A tyrosine on a helix of the target, a PIN domain-containing protein from Lentisphaerota, sits amid this binding site, with a leucine and a phenylalanine nearby and several acidic side chains around them. The binder is a nanobody, numbered sequentially along its chain rather than by an antibody scheme. All structures and binding outcomes here come from computer prediction, not from measurement.

Target sequence: MKLLVGTDILIDVALDRMPFSNDASLLLDKLEMRQADGFIAWHSLSNLYYICSSSVHDRKLKGYIKELLLFLSVSETTTKDAIHALDLNVGDFEDAMQISAAISCKADYMVTRNIRDFKHSPVPAYLPGEMIGIIDRNL

Starting nanobody: QVQLVESGGGLVQPGGSLRLSCAASRSILFSSSMGWYRQAPGKERESVASHRFIYDPKYADSVKGRFTISRDNAKNTVYLQMNSLKPEDTAVYYCTTYSYATEEYSWGQGTQVTVSS

Folding the sequences together gives this model.
């Protein structure tokens, strides 16, 4: 089972955004345990760093990214995937880029708190708590 | 299920330093909390220091500025650097972990630290 992890999930853990960081942390632990195969979009790393850098020191934030990359894979995307993202019916282009990345790695699901923006995604999106339930049923 | 083995305890003079190590028997989960507790004779066990990997460490007021916790996930190890030791730091020091994935605590067997002339 392949998951694309939303940028917001990574930020929730980095900034300890309660109550959301609880399920987000548990989800990341399950991916580290290889209970599912976790993927991220390339651009999500840039957004994570940009959003968190005012609150988290550079060394700690890069350390977090390095630890994530021990068990999360970057979805391979090219020009064709960027063009595909432009054609998606999604209000936020950053979200469209995540959907295109999920399609490229053949993700079965996406995980995000922002379900509404992914309503028309060809890859089904779930909340972290819902995704934990799906992972546990497939063990 | 995680076994924790403390080392680095011993006898030291006041003002001295010790470095405690805690080796875990397997990989410590990314978001797990790791920490140190101590128990002096006739006293209740108290938290000394704790660290959840991406967050700032937390310390008991009595050790702030003297003790430093650190974590090396690649080695499955947590450390406690203890400087400017005082007789009141004499205790058995326990390494502990809490896993959010399993909701379980793990405890080491403890290592004795004695600060005496």

Changes are always to the nanobody, and each trial is compared with the parent, meaning the best design so far.

## Trial 1: D56N

D56 in CDR2 forms a salt bridge with the target's K60, and D56N removes its charge. Predicted binding is about the same, so the parent stays. The asparagine only grazes K60, while the binder's L29 gains contact with the target's E67. The salt bridge seems dispensable, unless that new contact compensates.

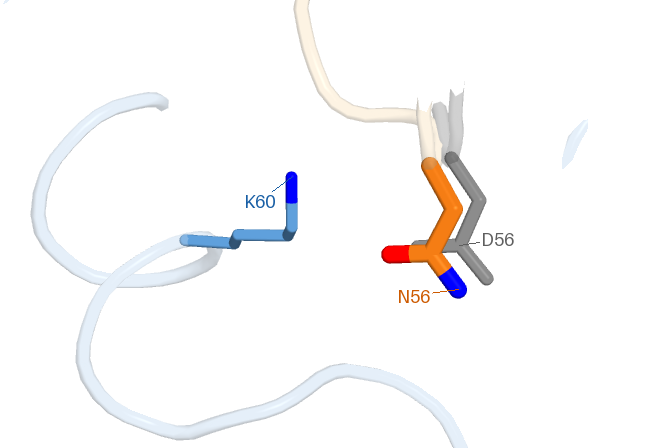
D56N beside the target's K60, with the old side chain in gray, the new one in orange and target residues in blue. Each close-up shows one of several predicted models, with close polar atoms joined by dashes; the description keeps to bonds found in a majority of the models.

## Trial 2: R52L

R52, also in CDR2, lightly brushes the target's D16, S21 and S25. Swapping it for leucine is predicted to weaken binding, and the change is dropped. The variant has no reliable pose. A likely cost is the loss of positive charge near the acidic D16.

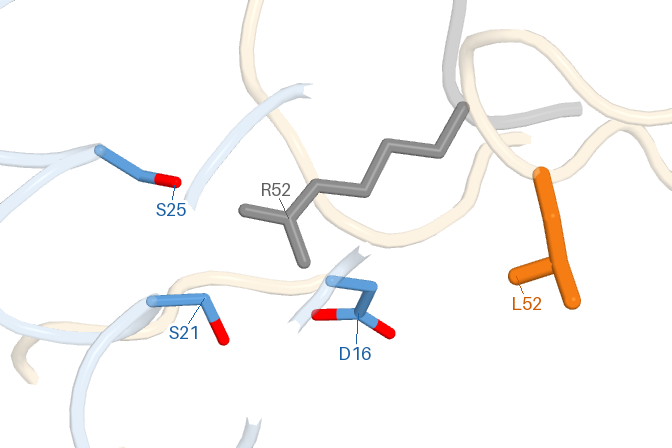
R52L with the target's D16, S21 and S25.

## Trial 3: Y55W

Y55 in CDR2 hydrogen bonds to the backbone of the target's V13 and rests against its D16. Tryptophan leaves predicted binding essentially unchanged and is not adopted. It keeps the D16 contact without the hydrogen bond, suggesting that the ring matters more than the hydroxyl.

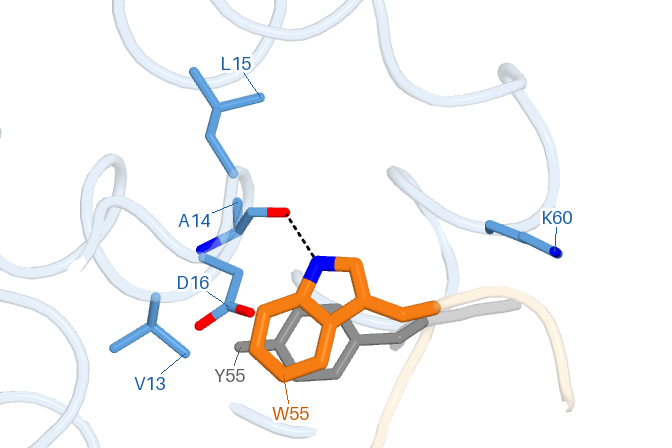
Y55W near the target's V13, D16 and K60.

## Trial 4: I54Y

I54 in CDR2 lies against the target's A14 and Y64. I54Y is predicted to impair binding, so isoleucine stays. No dependable pose emerges, perhaps because a long, rigid ring is too much for the space between those residues.

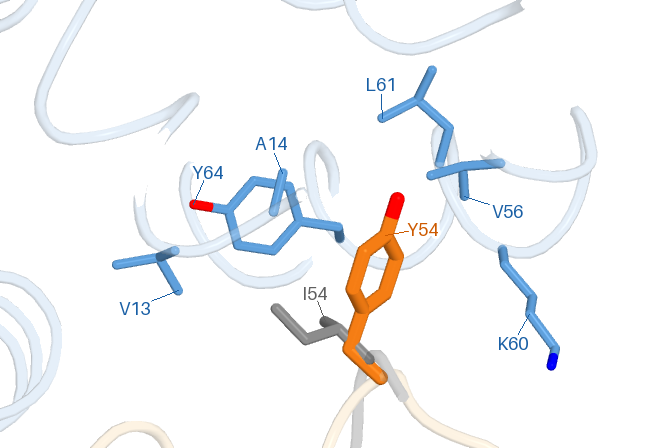
I54Y among the target's V13, A14, K60 and Y64.

## Trial 5: F30L, R52G and F53P

F30 in CDR1 contacts the target's Y64, L68 and F71, R52 skims its D16, S21 and S25, and F53 in CDR2 leans on its Y64 and E67. Changing them to leucine, glycine and proline is predicted to diminish binding, and the set is discarded. The placement becomes uncertain. Two aromatic rings and a charge go at once, and CDR2 may change shape, so no single change can be blamed.

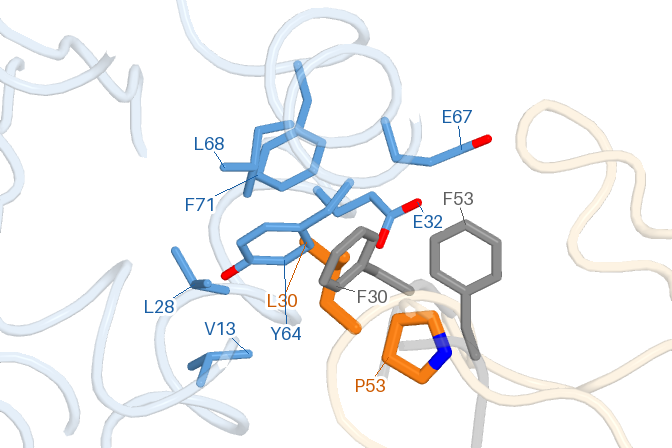
F30L and F53P with target residues including Y64, E67, L68 and F71.

## Trial 6: A101L

A101 in CDR3 only just reaches the target's L26. With leucine here, predicted binding holds level and the parent stays. The longer side chain does pack against L26, but added hydrophobic contact alone apparently gains little.

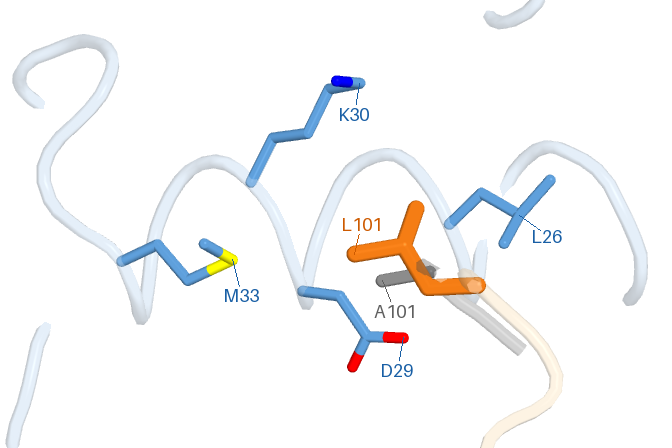
A101L near the target's L26, D29 and M33.

## Trial 7: L29H, I54F and D56A

The binder's L29, in CDR1, grazes the target's D29 and E32, while I54 contacts the target's A14 and Y64 and D56 pairs with its K60. Histidine, phenylalanine and alanine at these positions are together predicted to weaken binding, and none is kept. There is no trustworthy pose. The ring at 54 is a suspect, given I54Y, but this trial cannot separate the changes.

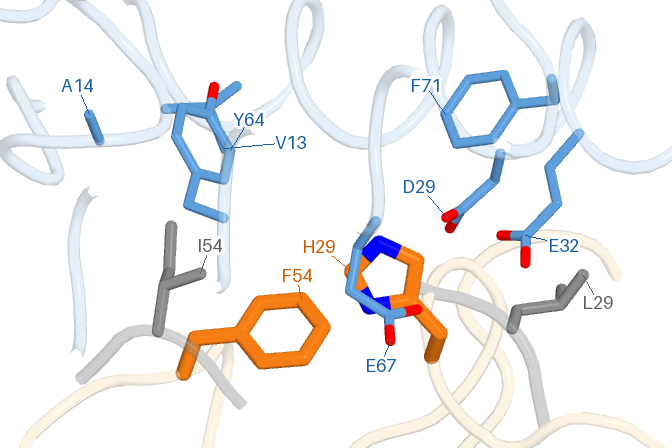
I54F and L29H laid onto the earlier design's pose, near the target's A14, D29, E32 and Y64.

## Trial 8: A101N

Asparagine now replaces A101, with its faint contact to the target's L26. This is predicted to improve binding, and the variant becomes the parent. N101 packs against the target's N22 and L26 and hydrogen bonds to the N22 backbone. Since leucine brings no gain, this partly polar spot may prefer a side chain that offers a polar group as well as reach.

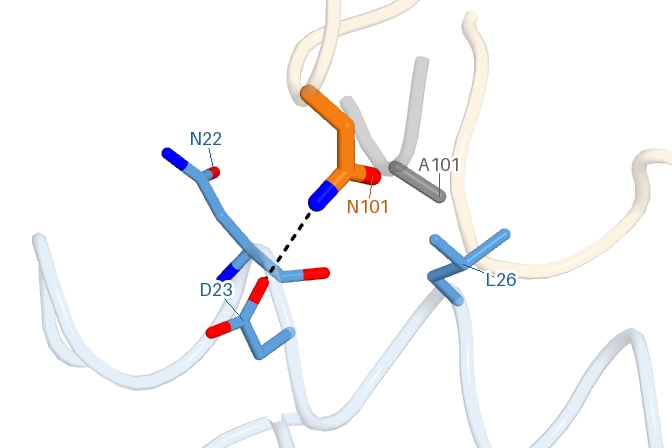
A101N with the target's N22, D23 and L26, the old binder laid onto the new pose.

## Trial 9: F30P

In this parent, F30 nestles among the target's S25, L28, D29, Y64, L68 and F71, with backbone hydrogen bonds to S25 and D29. Proline is predicted to impair binding severely and is rejected. No reliable pose remains. Proline lacks both the aromatic ring and a backbone NH, so it probably disrupts packing and hydrogen bonding together.

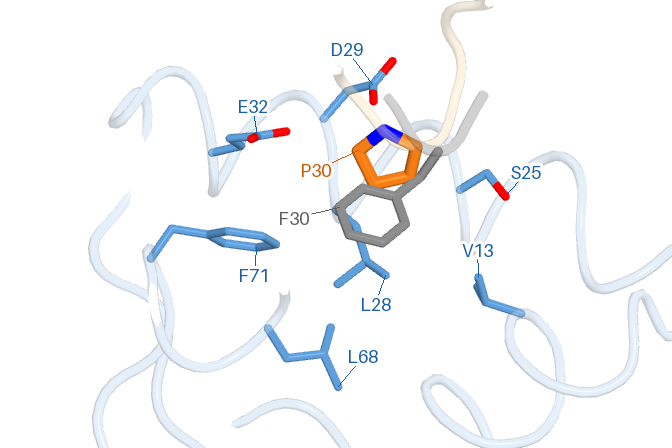
F30P facing the target's S25, L28, D29, L68 and F71.

## Trial 10: F30Y

F30Y adds a hydroxyl to the same ring, which sits against the target's L28, Y64, L68 and F71. It is predicted to diminish binding, so phenylalanine stays. The pose is again uncertain. The pocket is plausibly too snug and nonpolar for a hydroxyl, which is costly to bury without a partner.

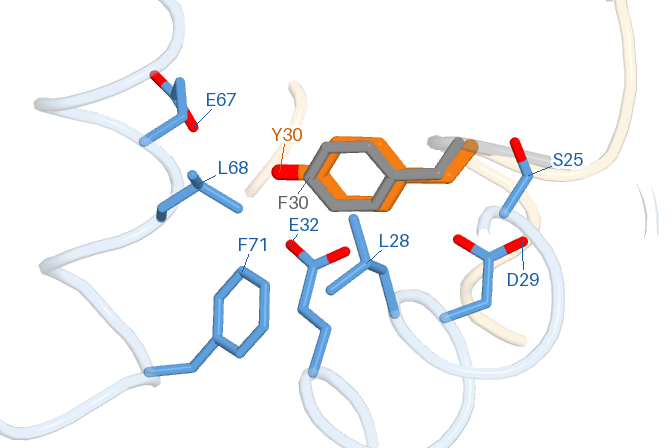
F30Y with the target's L28, E67, L68 and F71.

## Trial 11: I28L

The binder's I28, in CDR1, makes only glancing contact with the target's D29. Leucine is predicted to strengthen binding, giving a new parent. Its contact with D29 is just as faint, so the contacts do not explain the gain.

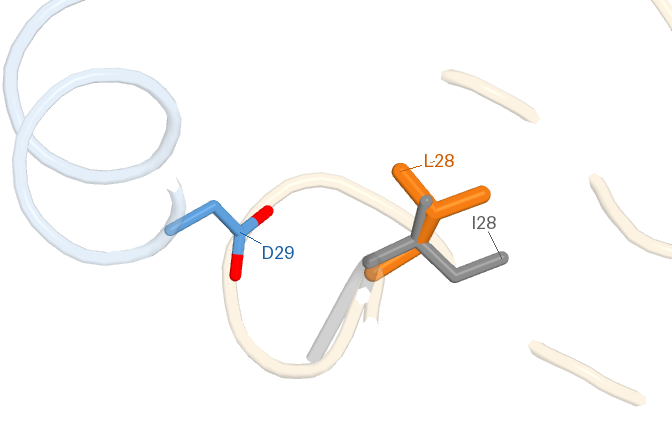
I28L next to the target's D29.

## Trial 12: R52Y

R52 now forms a salt bridge with the target's D16. Replacing it with tyrosine is predicted to weaken binding sharply, and arginine is retained. The variant finds no convincing pose. Like leucine earlier, tyrosine offers the aspartate no positive charge, which likely accounts for the loss in both cases.

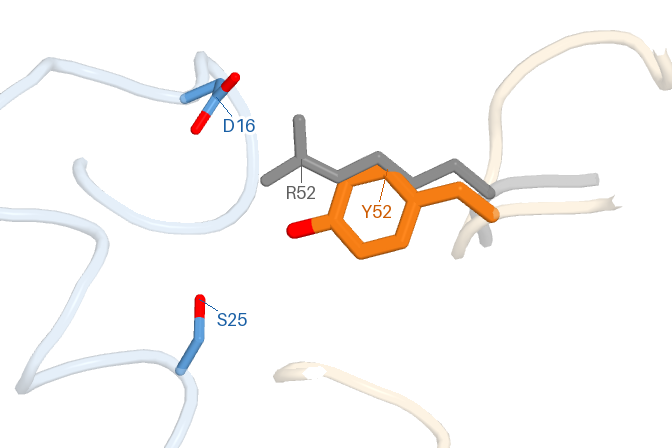
R52Y with the target's D16 and S25.

## Trial 13: Y55V

Y55 rests on the target's D16 and hydrogen bonds to its V13 backbone, with a backbone hydrogen bond to its K60 as well. Y55V is predicted to impair binding and is set aside. Valine keeps only a slight touch on K60. Given that tryptophan is tolerated, the missing ring against D16 is the likelier problem than the missing hydroxyl.

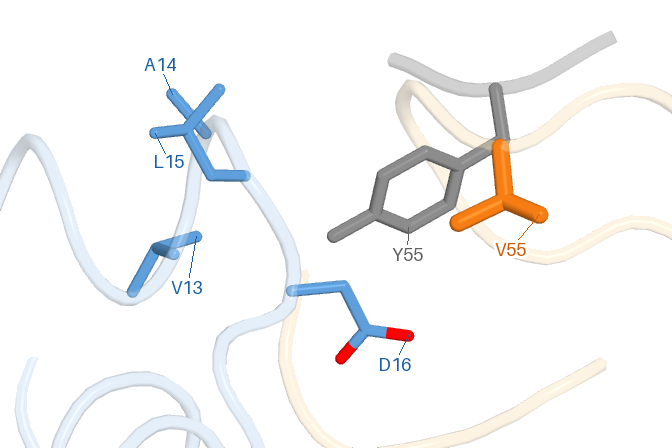
Y55V near the target's V13, A14 and D16.

## Trial 14: R26K, L28Y and I54L

R26 in CDR1 has no stable contact, the binder's L28 brushes the target's D29, and I54 lies against the target's V13 and Y64. Changing them to lysine, tyrosine and leucine is predicted to boost binding, and all three pass into the new parent.

K26 still makes no lasting contact, Y28 packs against D29, and L54 keeps Y64 but not V13. The binder's S27 loses a hydrogen bond to the target's E32. Fuller contact with D29 may help, but the credit belongs to the set.

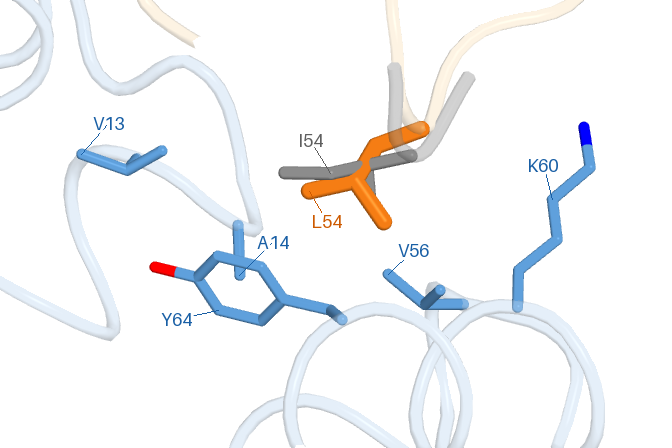
I54L among the target's V13, A14, K60 and Y64.

## Trial 15: N101Y

N101 hydrogen bonds to the backbone of the target's N22 and contacts its L26. Tyrosine makes no real difference to predicted binding, so asparagine stays. Y101 keeps the L26 contact without the hydrogen bond. That bond is apparently not essential, and a larger side chain with a polar tip can serve about as well.

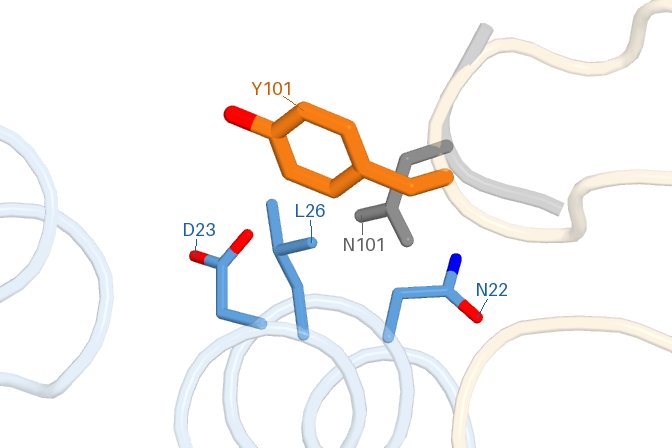
N101Y with the target's N22, D23 and L26.

## Trial 16: S31T, R52L and N101S

S31 in CDR1 sits against the target's S25 and L26 and hydrogen bonds to its D29 through both backbone and side chain. R52 pairs with the target's D16, and N101 contacts its N22 and L26. Threonine, leucine and serine here are predicted to diminish binding greatly, and the parent stands. No reliable pose is found. R52L, unfavorable alone in an earlier parent, probably contributes, but the share of the other changes is unknown.

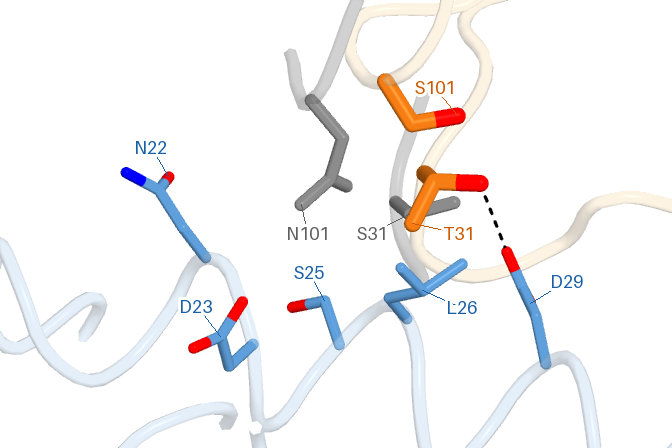
S31T and N101S near the target's N22, S25, L26 and D29.

## Trial 17: Y55H

Y55 packs against the target's D16 and hydrogen bonds to the backbone of its V13 and D16. Histidine is predicted to improve binding and is kept. H55 retains the packing without those hydrogen bonds, and the binder's S27 regains its hydrogen bond to the target's E32. A compact polar ring may suit the aspartate, although the contacts do not settle the reason.

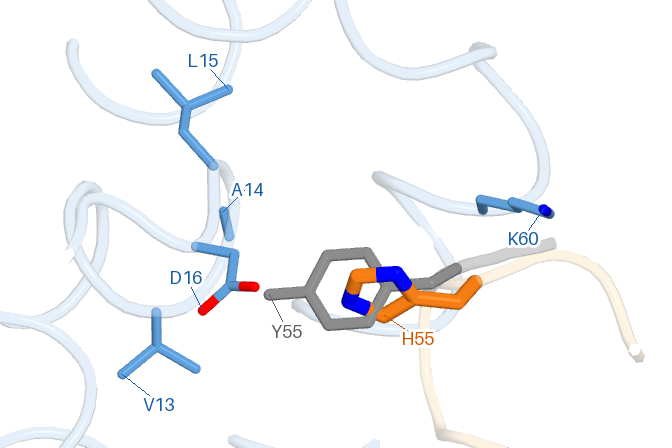
Y55H near the target's V13, D16 and K60.

## What this target wants

The best design overall carries R26K, I28Y, I54L, Y55H and A101N. It is predicted to bind much more strongly than the starting nanobody, with moderate confidence in the modelled interface.

Final nanobody: QVQLVESGGGLVQPGGSLRLSCAASKSYLFSSSMGWYRQAPGKERESVASHRFLHDPKYADSVKGRFTISRDNAKNTVYLQMNSLKPEDTAVYYCTTYSYNTEEYSWGQGTQVTVSS

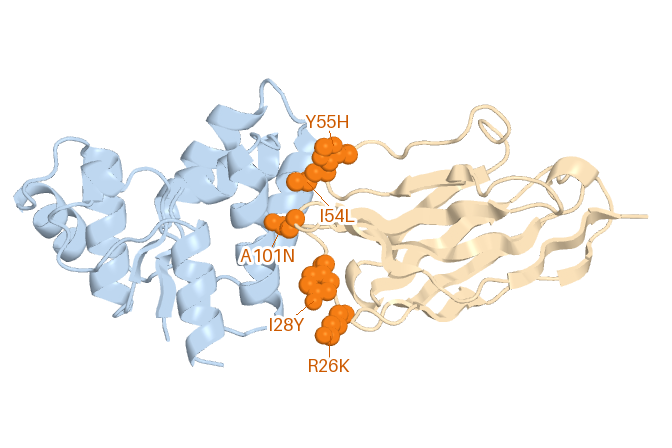
The whole final complex, with the target in pale blue, the binder in pale orange and side chains that differ from the start as orange spheres.

The predictions favor phenylalanine at binder position 30, in the hydrophobic pocket formed by the target's L28, Y64, L68 and F71, and arginine at 52 opposite the target's D16. Around these anchors, the binder's S31 hydrogen bonds to the target's D29, F53 contacts its Y64 and E67, and framework N73 hydrogen bonds to E67, though none of these is tested alone.

They also favor an aliphatic side chain at 54 against the target's Y64, an aromatic ring at 55 against its D16, preferably histidine, and asparagine or tyrosine at 101 beside its L26. Position 28 accepts leucine or, alongside other changes, tyrosine, and 56 tolerates asparagine. The changes to avoid, on these predictions, are proline or tyrosine at 30, loss of the positive charge at 52, a bulky ring at 54 and a small side chain such as valine at 55.